Student: How does a nanobody grip a helical surface where acidic and basic side chains sit among amides and leucines? That is the problem posed by this site on Protein C10, from Mollusca.

Target: MAAPLQHFSLQDCKNALSDVLDALKEGENFQRLEEAKISAGNDMLRTMQIVFPVATNIQMTVIERYGFPPDGEGIIRFTQAVKMYEKQDEEIQQLNHALKTLLIPSVTVVPSGPEQHNGS

Starting nanobody: EVQLVESGGGLVQPGGSLRLSCTTSTSSSISFNMGWYRQAPGKQRELVASIKRSGRTKYADSMKGRFTISRDNARNTVFLEMNNLTTEDTAVYYCNARGYSATGEDIHYWGQGTQVTVSS

Predicted starting complex, target first:
Amino acid sequence: MAAPLQHFSLQDCKNALSDVLDALKEGENFQRLEEAKISAGNDMLRTMQIVFPVATNIQMTVIERYGFPPDGEGIIRFTQAVKMYEKQDEEIQQLNHALKTLLIPSVTVVPSGPEQHNGS
Amino acid sequence: EVQLVESGGGLVQPGGSLRLSCTTSTSSSISFNMGWYRQAPGKQRELVASIKRSGRTKYADSMKGRFTISRDNARNTVFLEMNNLTTEDTAVYYCNARGYSATGEDIHYWGQGTQVTVSS
């Protein structure tokens, strides 16, 4: 039985984001997430269809420990709380950025400026 | 950067106990997941125990029941209490702090290690 959502402090938010990042990198979760990323490639639409559901399911198990329902409503409420605290705390900004970066496909960067490597 | 200083190692008889301490050079230890690893001669470094910034703990299966990890955030210190030691516990014990970069990559800081020797 999930505890009622009562108090979700700034420190709880930092702990929860850290726990989510940990969970995404652990064992079977890491494997499932990496397989999803490979399947999606660098396509953002496929990422949203394939990667995000895997990540969301992992998040549900984590945020339940902090009193959020382990479902879509819980994810929405958690995300709203993170957005609120992000406005007032740099560590939460950094942790949330790290989370988003893990899930979004990498942009293939081709050096676009002239790089001066002509020695002589 | 974060510096970690281990203490509490030494020579102990089989069946004895030791308490290892690890103090960070900054108050940022509350921001890290902390852990103890060990490396015996000729073996790979292995996890002994970890403790999340939230206080949640994890133990390697072989250490369960004999070792206890804890943290005192007011003192920026993490402890490993080791009981019922055997000669197989002889190793260098390393403190570890684990955080995340802005891109979600693991960042690890390591102490220099403290020797634990279990011998008659």

Tutor: It has to match charges locally while packing against the nonpolar patches. Every structure and outcome here is a computer prediction, not a measurement. Numbering is sequential along each chain, with no antibody scheme.

At the start, the binder's N33, K52 and Y100 converge on target D22. Its R53 pairs with target E91, and its G104 and D106 engage target K25. Each mutant is built on the best design so far, the incumbent, and compared with it.

Student: Is N33→L + K52→L + R98→S + G104→S in the binder worth trying?

Tutor: Probably not; predicted binding falls sharply, with no reliable pose. N33 in CDR1 hydrogen-bonds to target D22, and K52 in CDR2 forms salt bridges with target D22 and E26. Leucine can do neither. CDR3 also loses R98's charge and the flexibility of G104, so the blame cannot be divided.

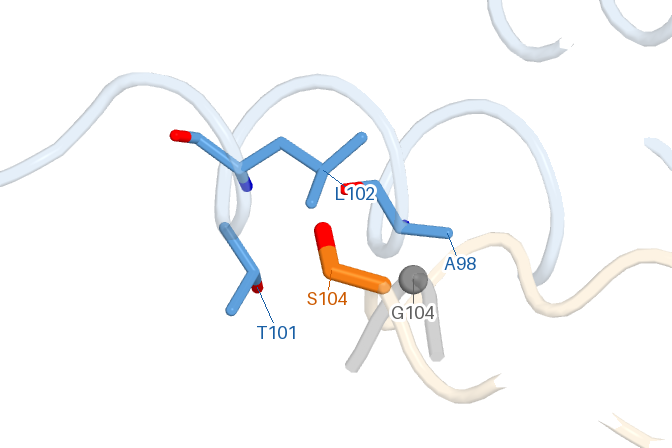
G104→S overlaid on the earlier pose near target A98, T101 and L102, with the old side chain gray, the new one orange and target residues blue. Here and below, any dashes link polar atoms that lie close in one sampled model; some don't hold up in repeat predictions, and the text doesn't count them.

Student: Does S54→G + S101→A + A102→R + E105→D leave affinity intact?

Tutor: Predicted affinity actually increases, and this becomes the incumbent. In CDR3, A102 only grazes the target, whereas arginine lies against target Q94 and H97, hydrogen-bonds to H97, and adds backbone-mediated bonds with H97 and T101. G54 loosens the contact with target N15, while positions 101 and 105 remain marginal. The arginine's reach plausibly explains the gain, though it is not tested alone.

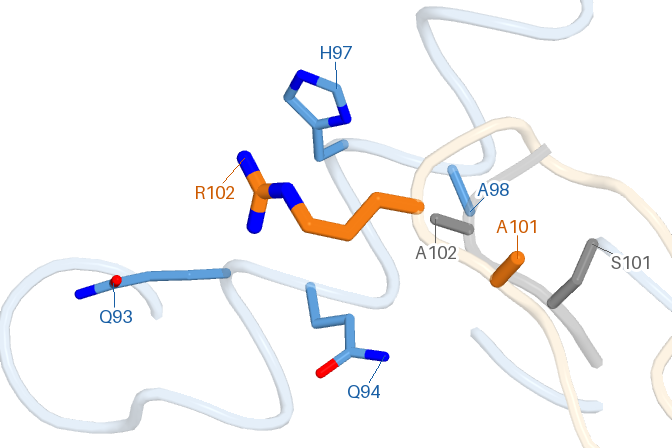
A102→R and S101→A beside target Q93, Q94, H97 and A98.

Student: Which way does R56→Q shift affinity?

Tutor: Neither way, by prediction, so the incumbent stays. Its R56 in CDR2 forms a salt bridge with target D19 but sits near the positive target R65. Glutamine gives up both attraction and repulsion, which may cancel. Binder K52 also gains packing against target D22.

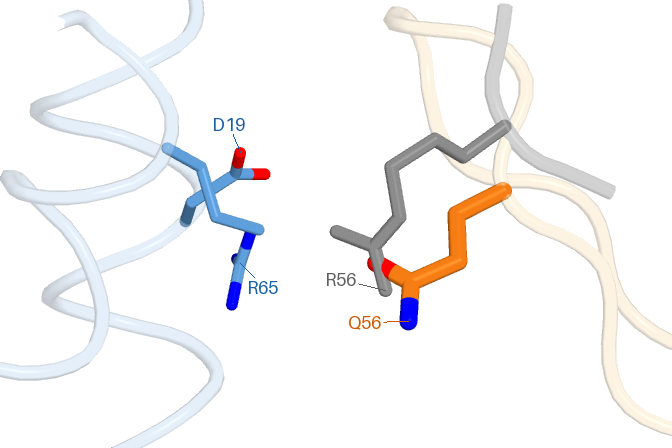
R56→Q with target D19 and R65.

Student: Could R53→Y + R56→H + Y100→G + A101→S weaken the interaction?

Tutor: Yes, the model expects a far weaker one and finds no convincing pose. Binder Y100 rests against target L21, D22 and K25 and hydrogen-bonds to D22, and glycine removes that whole side chain. Tyrosine at 53 cannot keep the salt bridge to target E91. Either loss might outweigh the changes at 56 and 101.

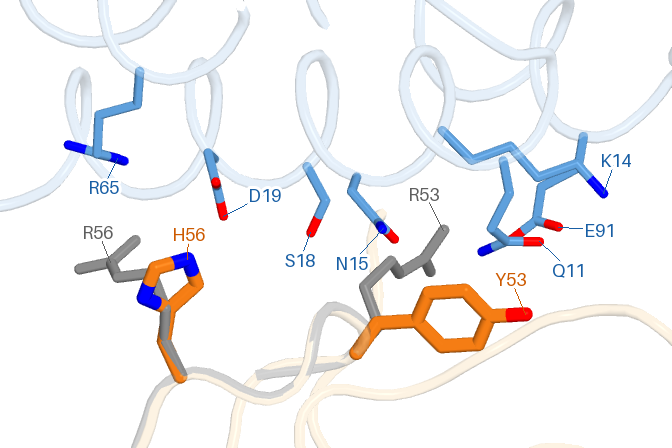
R53→Y and R56→H on the earlier pose, near target N15, S18, D19, R65 and E91.

Student: Would I regret ordering G104→L?

Tutor: Probably; predicted binding gets much worse, and no dependable pose remains. Binder G104 hydrogen-bonds to target K25 through its backbone. Leucine has the same backbone atoms, so I infer that this spot needs glycine's small size or its freedom to adopt unusual angles.

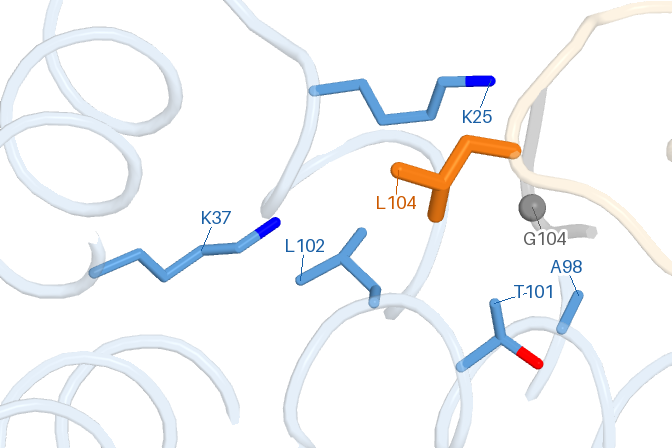
G104→L with target K25, K37, A98, T101 and L102.

Student: Is R53→K worthwhile?

Tutor: Not for binding; no real change is expected, and arginine stays. Lysine keeps the packing against target N15 and S18 and the salt bridge to E91, suggesting that a long, positive side chain suffices. Elsewhere, binder S31 loses its backbone bond to target E91 and binder D106 its packing against target K25, at little apparent cost.

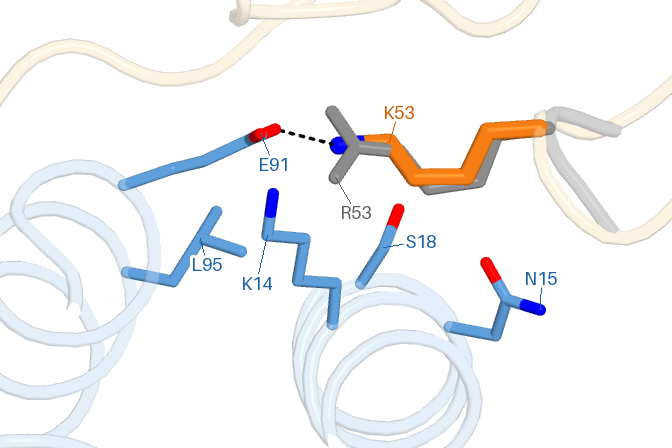
R53→K among target K14, N15, S18, E91 and L95.

Student: Does affinity survive I30→V + N33→D + Y100→L + G104→D?

Tutor: No, it is predicted to drop steeply, leaving no trustworthy pose. Valine shortens the CDR1 side chain touching target E91, aspartate at 33 would face the negative target D22, and leucine lacks Y100's hydroxyl. Glycine 104 is lost too, so there are several possible causes.

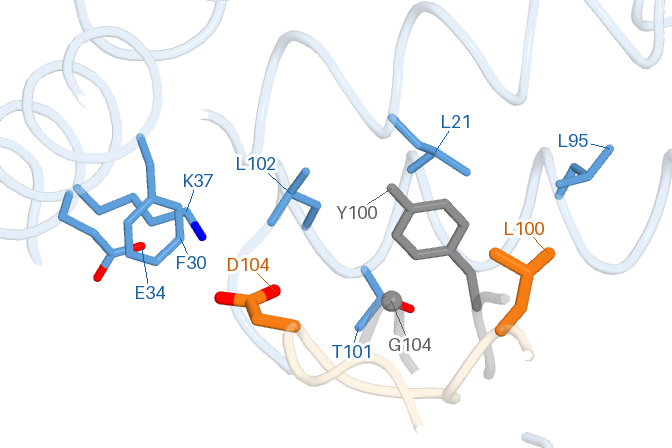
Y100→L and G104→D with target residues including L21, L95, T101 and L102.

Student: Where does R53→I + G54→T + R102→S + G104→N take affinity?

Tutor: Far downward in the prediction, with no clear docking position. Isoleucine cannot pair with target E91, and serine is probably too short to follow R102 along target Q94 and H97. Both glycines also give way to less flexible residues, so no single cause stands out.

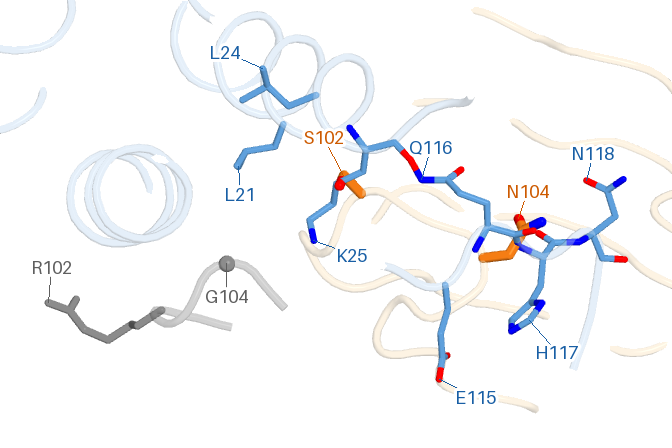
R102→S and G104→N on the earlier pose, with target residues including L21, L24 and K25.

Student: Might I30→S + R53→L + R102→A + D105→G loosen the complex?

Tutor: Yes, it is predicted to loosen greatly, and the pose becomes uncertain. Serine and leucine remove the binder's I30 packing and R53 charge at target E91, while alanine gives up the reach to target H97. D105 only brushes target K25, making it a less likely culprit.

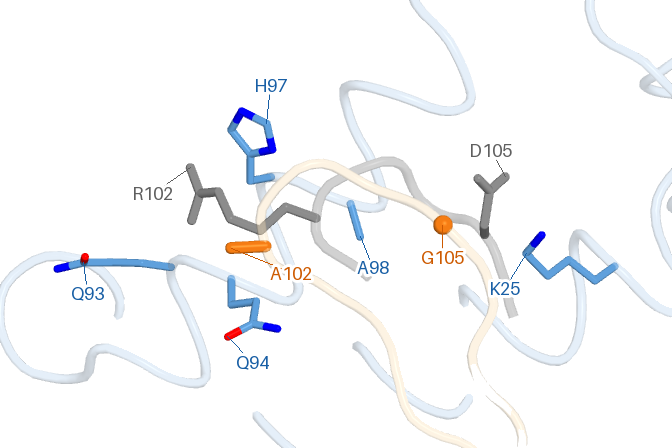
R102→A and D105→G on the earlier pose, near target K25, Q94, H97 and A98.

Student: Is I30→R + R56→K + R102→W + T103→V an order I'd regret?

Tutor: Probably; computed binding is far poorer, without a credible pose. Arginine at 30 might seem suited to target E91, and lysine keeps the charge at 56. But rigid tryptophan may not fit where R102 meets target Q94 and H97, and valine removes a hydroxyl near target T101. These effects cannot be separated.

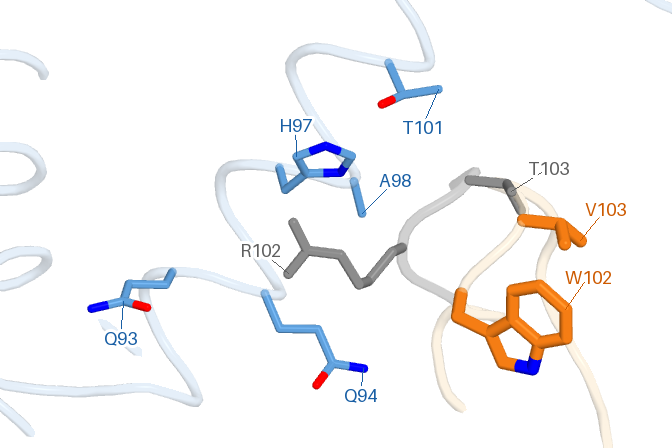
R102→W and T103→V on the earlier pose, beside target Q94, H97, A98 and T101.

Student: Is there anything to gain from R53→V + R56→K + Y100→W + T103→S?

Tutor: Probably not; a large loss of binding is predicted, and the model cannot place the binder with confidence. Tryptophan is aromatic but bulkier than Y100, with no hydroxyl to offer target D22. Valine drops the charge facing target E91. The other replacements are conservative, though that does not clear them.

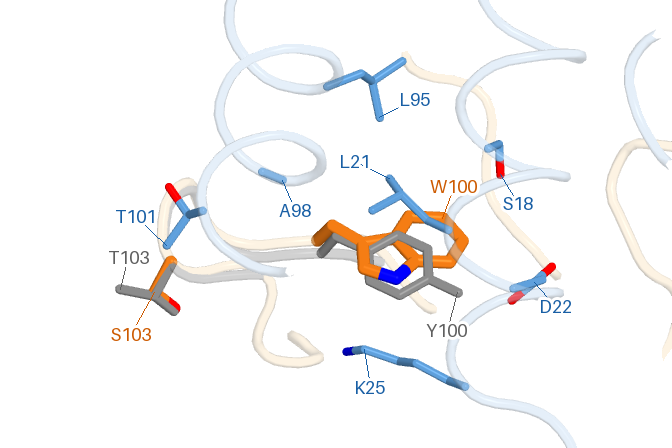
Y100→W and T103→S with target residues including L21, D22, K25 and T101.

Student: Does binding hold up with I30→Y + R53→L + Y100→R + T103→H?

Tutor: No, modelled affinity plunges and no firm pose emerges. Arginine at 100 could in principle pair with target D22, but it would bring a charge near target K25 and remove the ring against L21. The salt bridge to target E91 goes too, while 30 and 103 gain bulk.

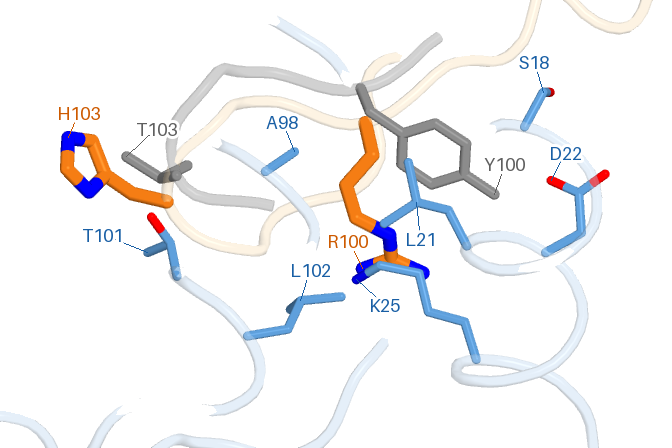
Y100→R and T103→H on the earlier pose, near target L21, D22, K25 and T101.

Student: In which direction does S31→T + R53→D + G54→L + G104→R move affinity?

Tutor: Strongly downward, the model predicts, with the pose unresolved. Aspartate at 53 would repel target E91, where binder S31 makes a backbone bond. Large side chains also replace the glycines near target N15 and K25, and the leucine mutant already suggests that 104 tolerates bulk poorly.

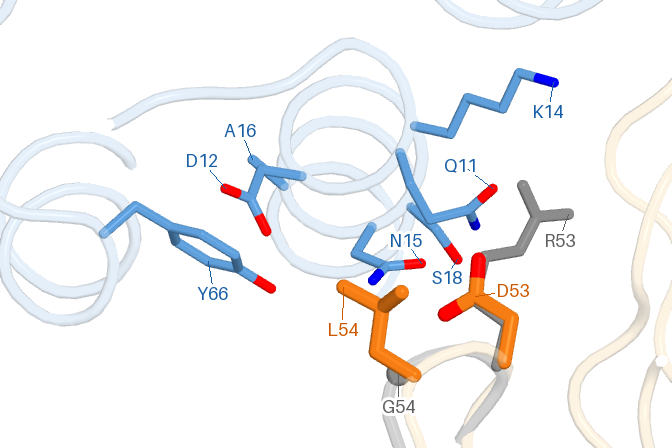
R53→D and G54→L on the earlier pose, near target K14, N15 and S18.

Student: Could G99→R weaken binding?

Tutor: Unlikely; it is predicted to strengthen it, and this becomes the incumbent. G99 in CDR3 has no lasting target contact, and arginine merely skims target Q94. The binder even loses S31's backbone bond to target E91 and D106's packing against target K25. The contacts do not explain the gain; loop shape or overall charge might.

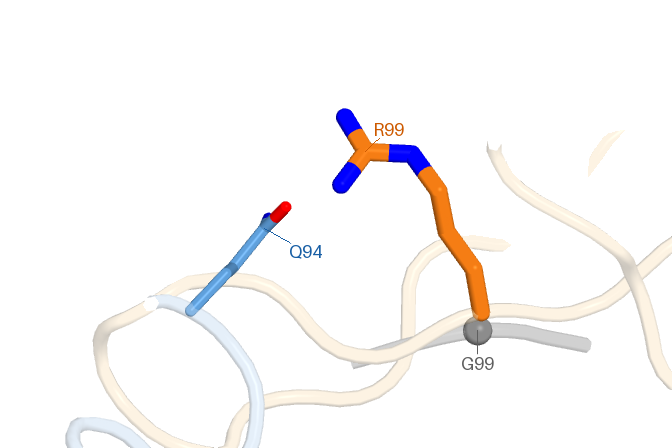
G99→R beside target Q94.

Student: Would I be sorry to order R99→E?

Tutor: Probably; predicted binding gets worse, so arginine stays. Glutamate touches target Q94 just as lightly, but binder R102 loses a hydrogen bond to target H97. Since arginine outdoes both glycine and glutamate, positive charge here may help indirectly.

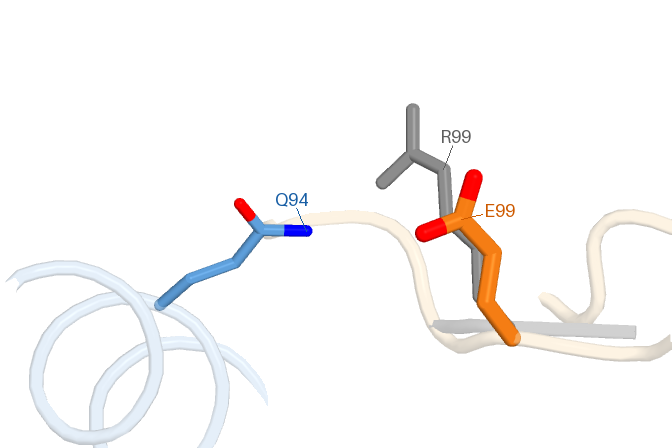
R99→E beside target Q94.

Student: Is D106→I worth making?

Tutor: Not for binding, which is expected to stay about the same, so the incumbent stands. This CDR3 position trades a salt bridge with target K25 for packing against it, while binder R53 loses its packing against target N15. Lysine has a hydrocarbon stem as well as a charged tip, which may let either partner serve.

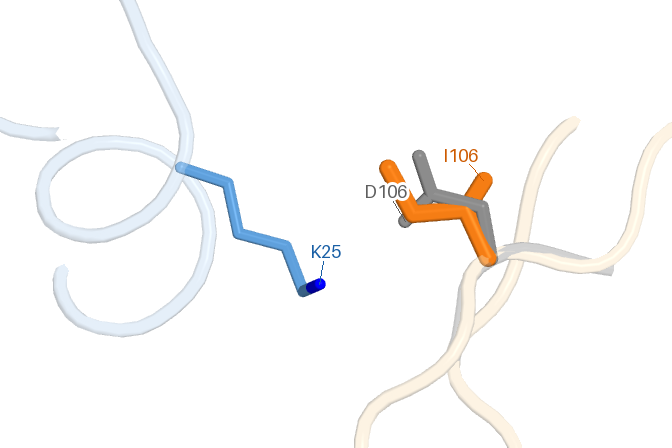
D106→I with target K25.

Student: Which design comes out best overall?

Tutor: The one carrying S54→G + G99→R + S101→A + A102→R + E105→D. Its predicted binding is far better than the start's, although the modelled interface is only moderately confident.

Final nanobody: EVQLVESGGGLVQPGGSLRLSCTTSTSSSISFNMGWYRQAPGKQRELVASIKRGGRTKYADSMKGRFTISRDNARNTVFLEMNNLTTEDTAVYYCNARRYARTGDDIHYWGQGTQVTVSS

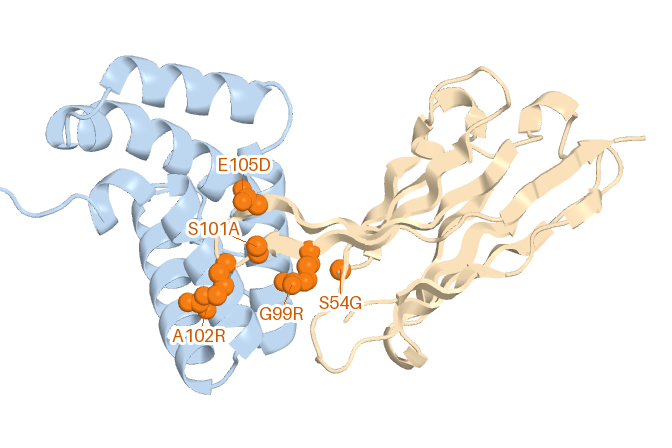
The whole final complex, with the target pale blue, the binder pale orange and side chains that differ from the start as orange spheres.

Student: So what does this target want from a binder?

Tutor: The predictions favor polar and positive partners around target D22, supplied by binder N33, K52 and R98, with Y100 hydrogen-bonding there and packing against target L21, K25 and L95. They favor arginine or lysine at binder 53 for target E91, with I30 alongside, and arginine at 102 along target Q94 and H97. Arginine is also preferred at 99 and glycine at 104, while 56 accepts glutamine and 106 isoleucine.

They disfavor bulk at 104 and glutamate at 99. Replacing Y100 or R102, or removing the positive charge at 53, also looks risky, though that evidence comes only from mutants with several replacements at once.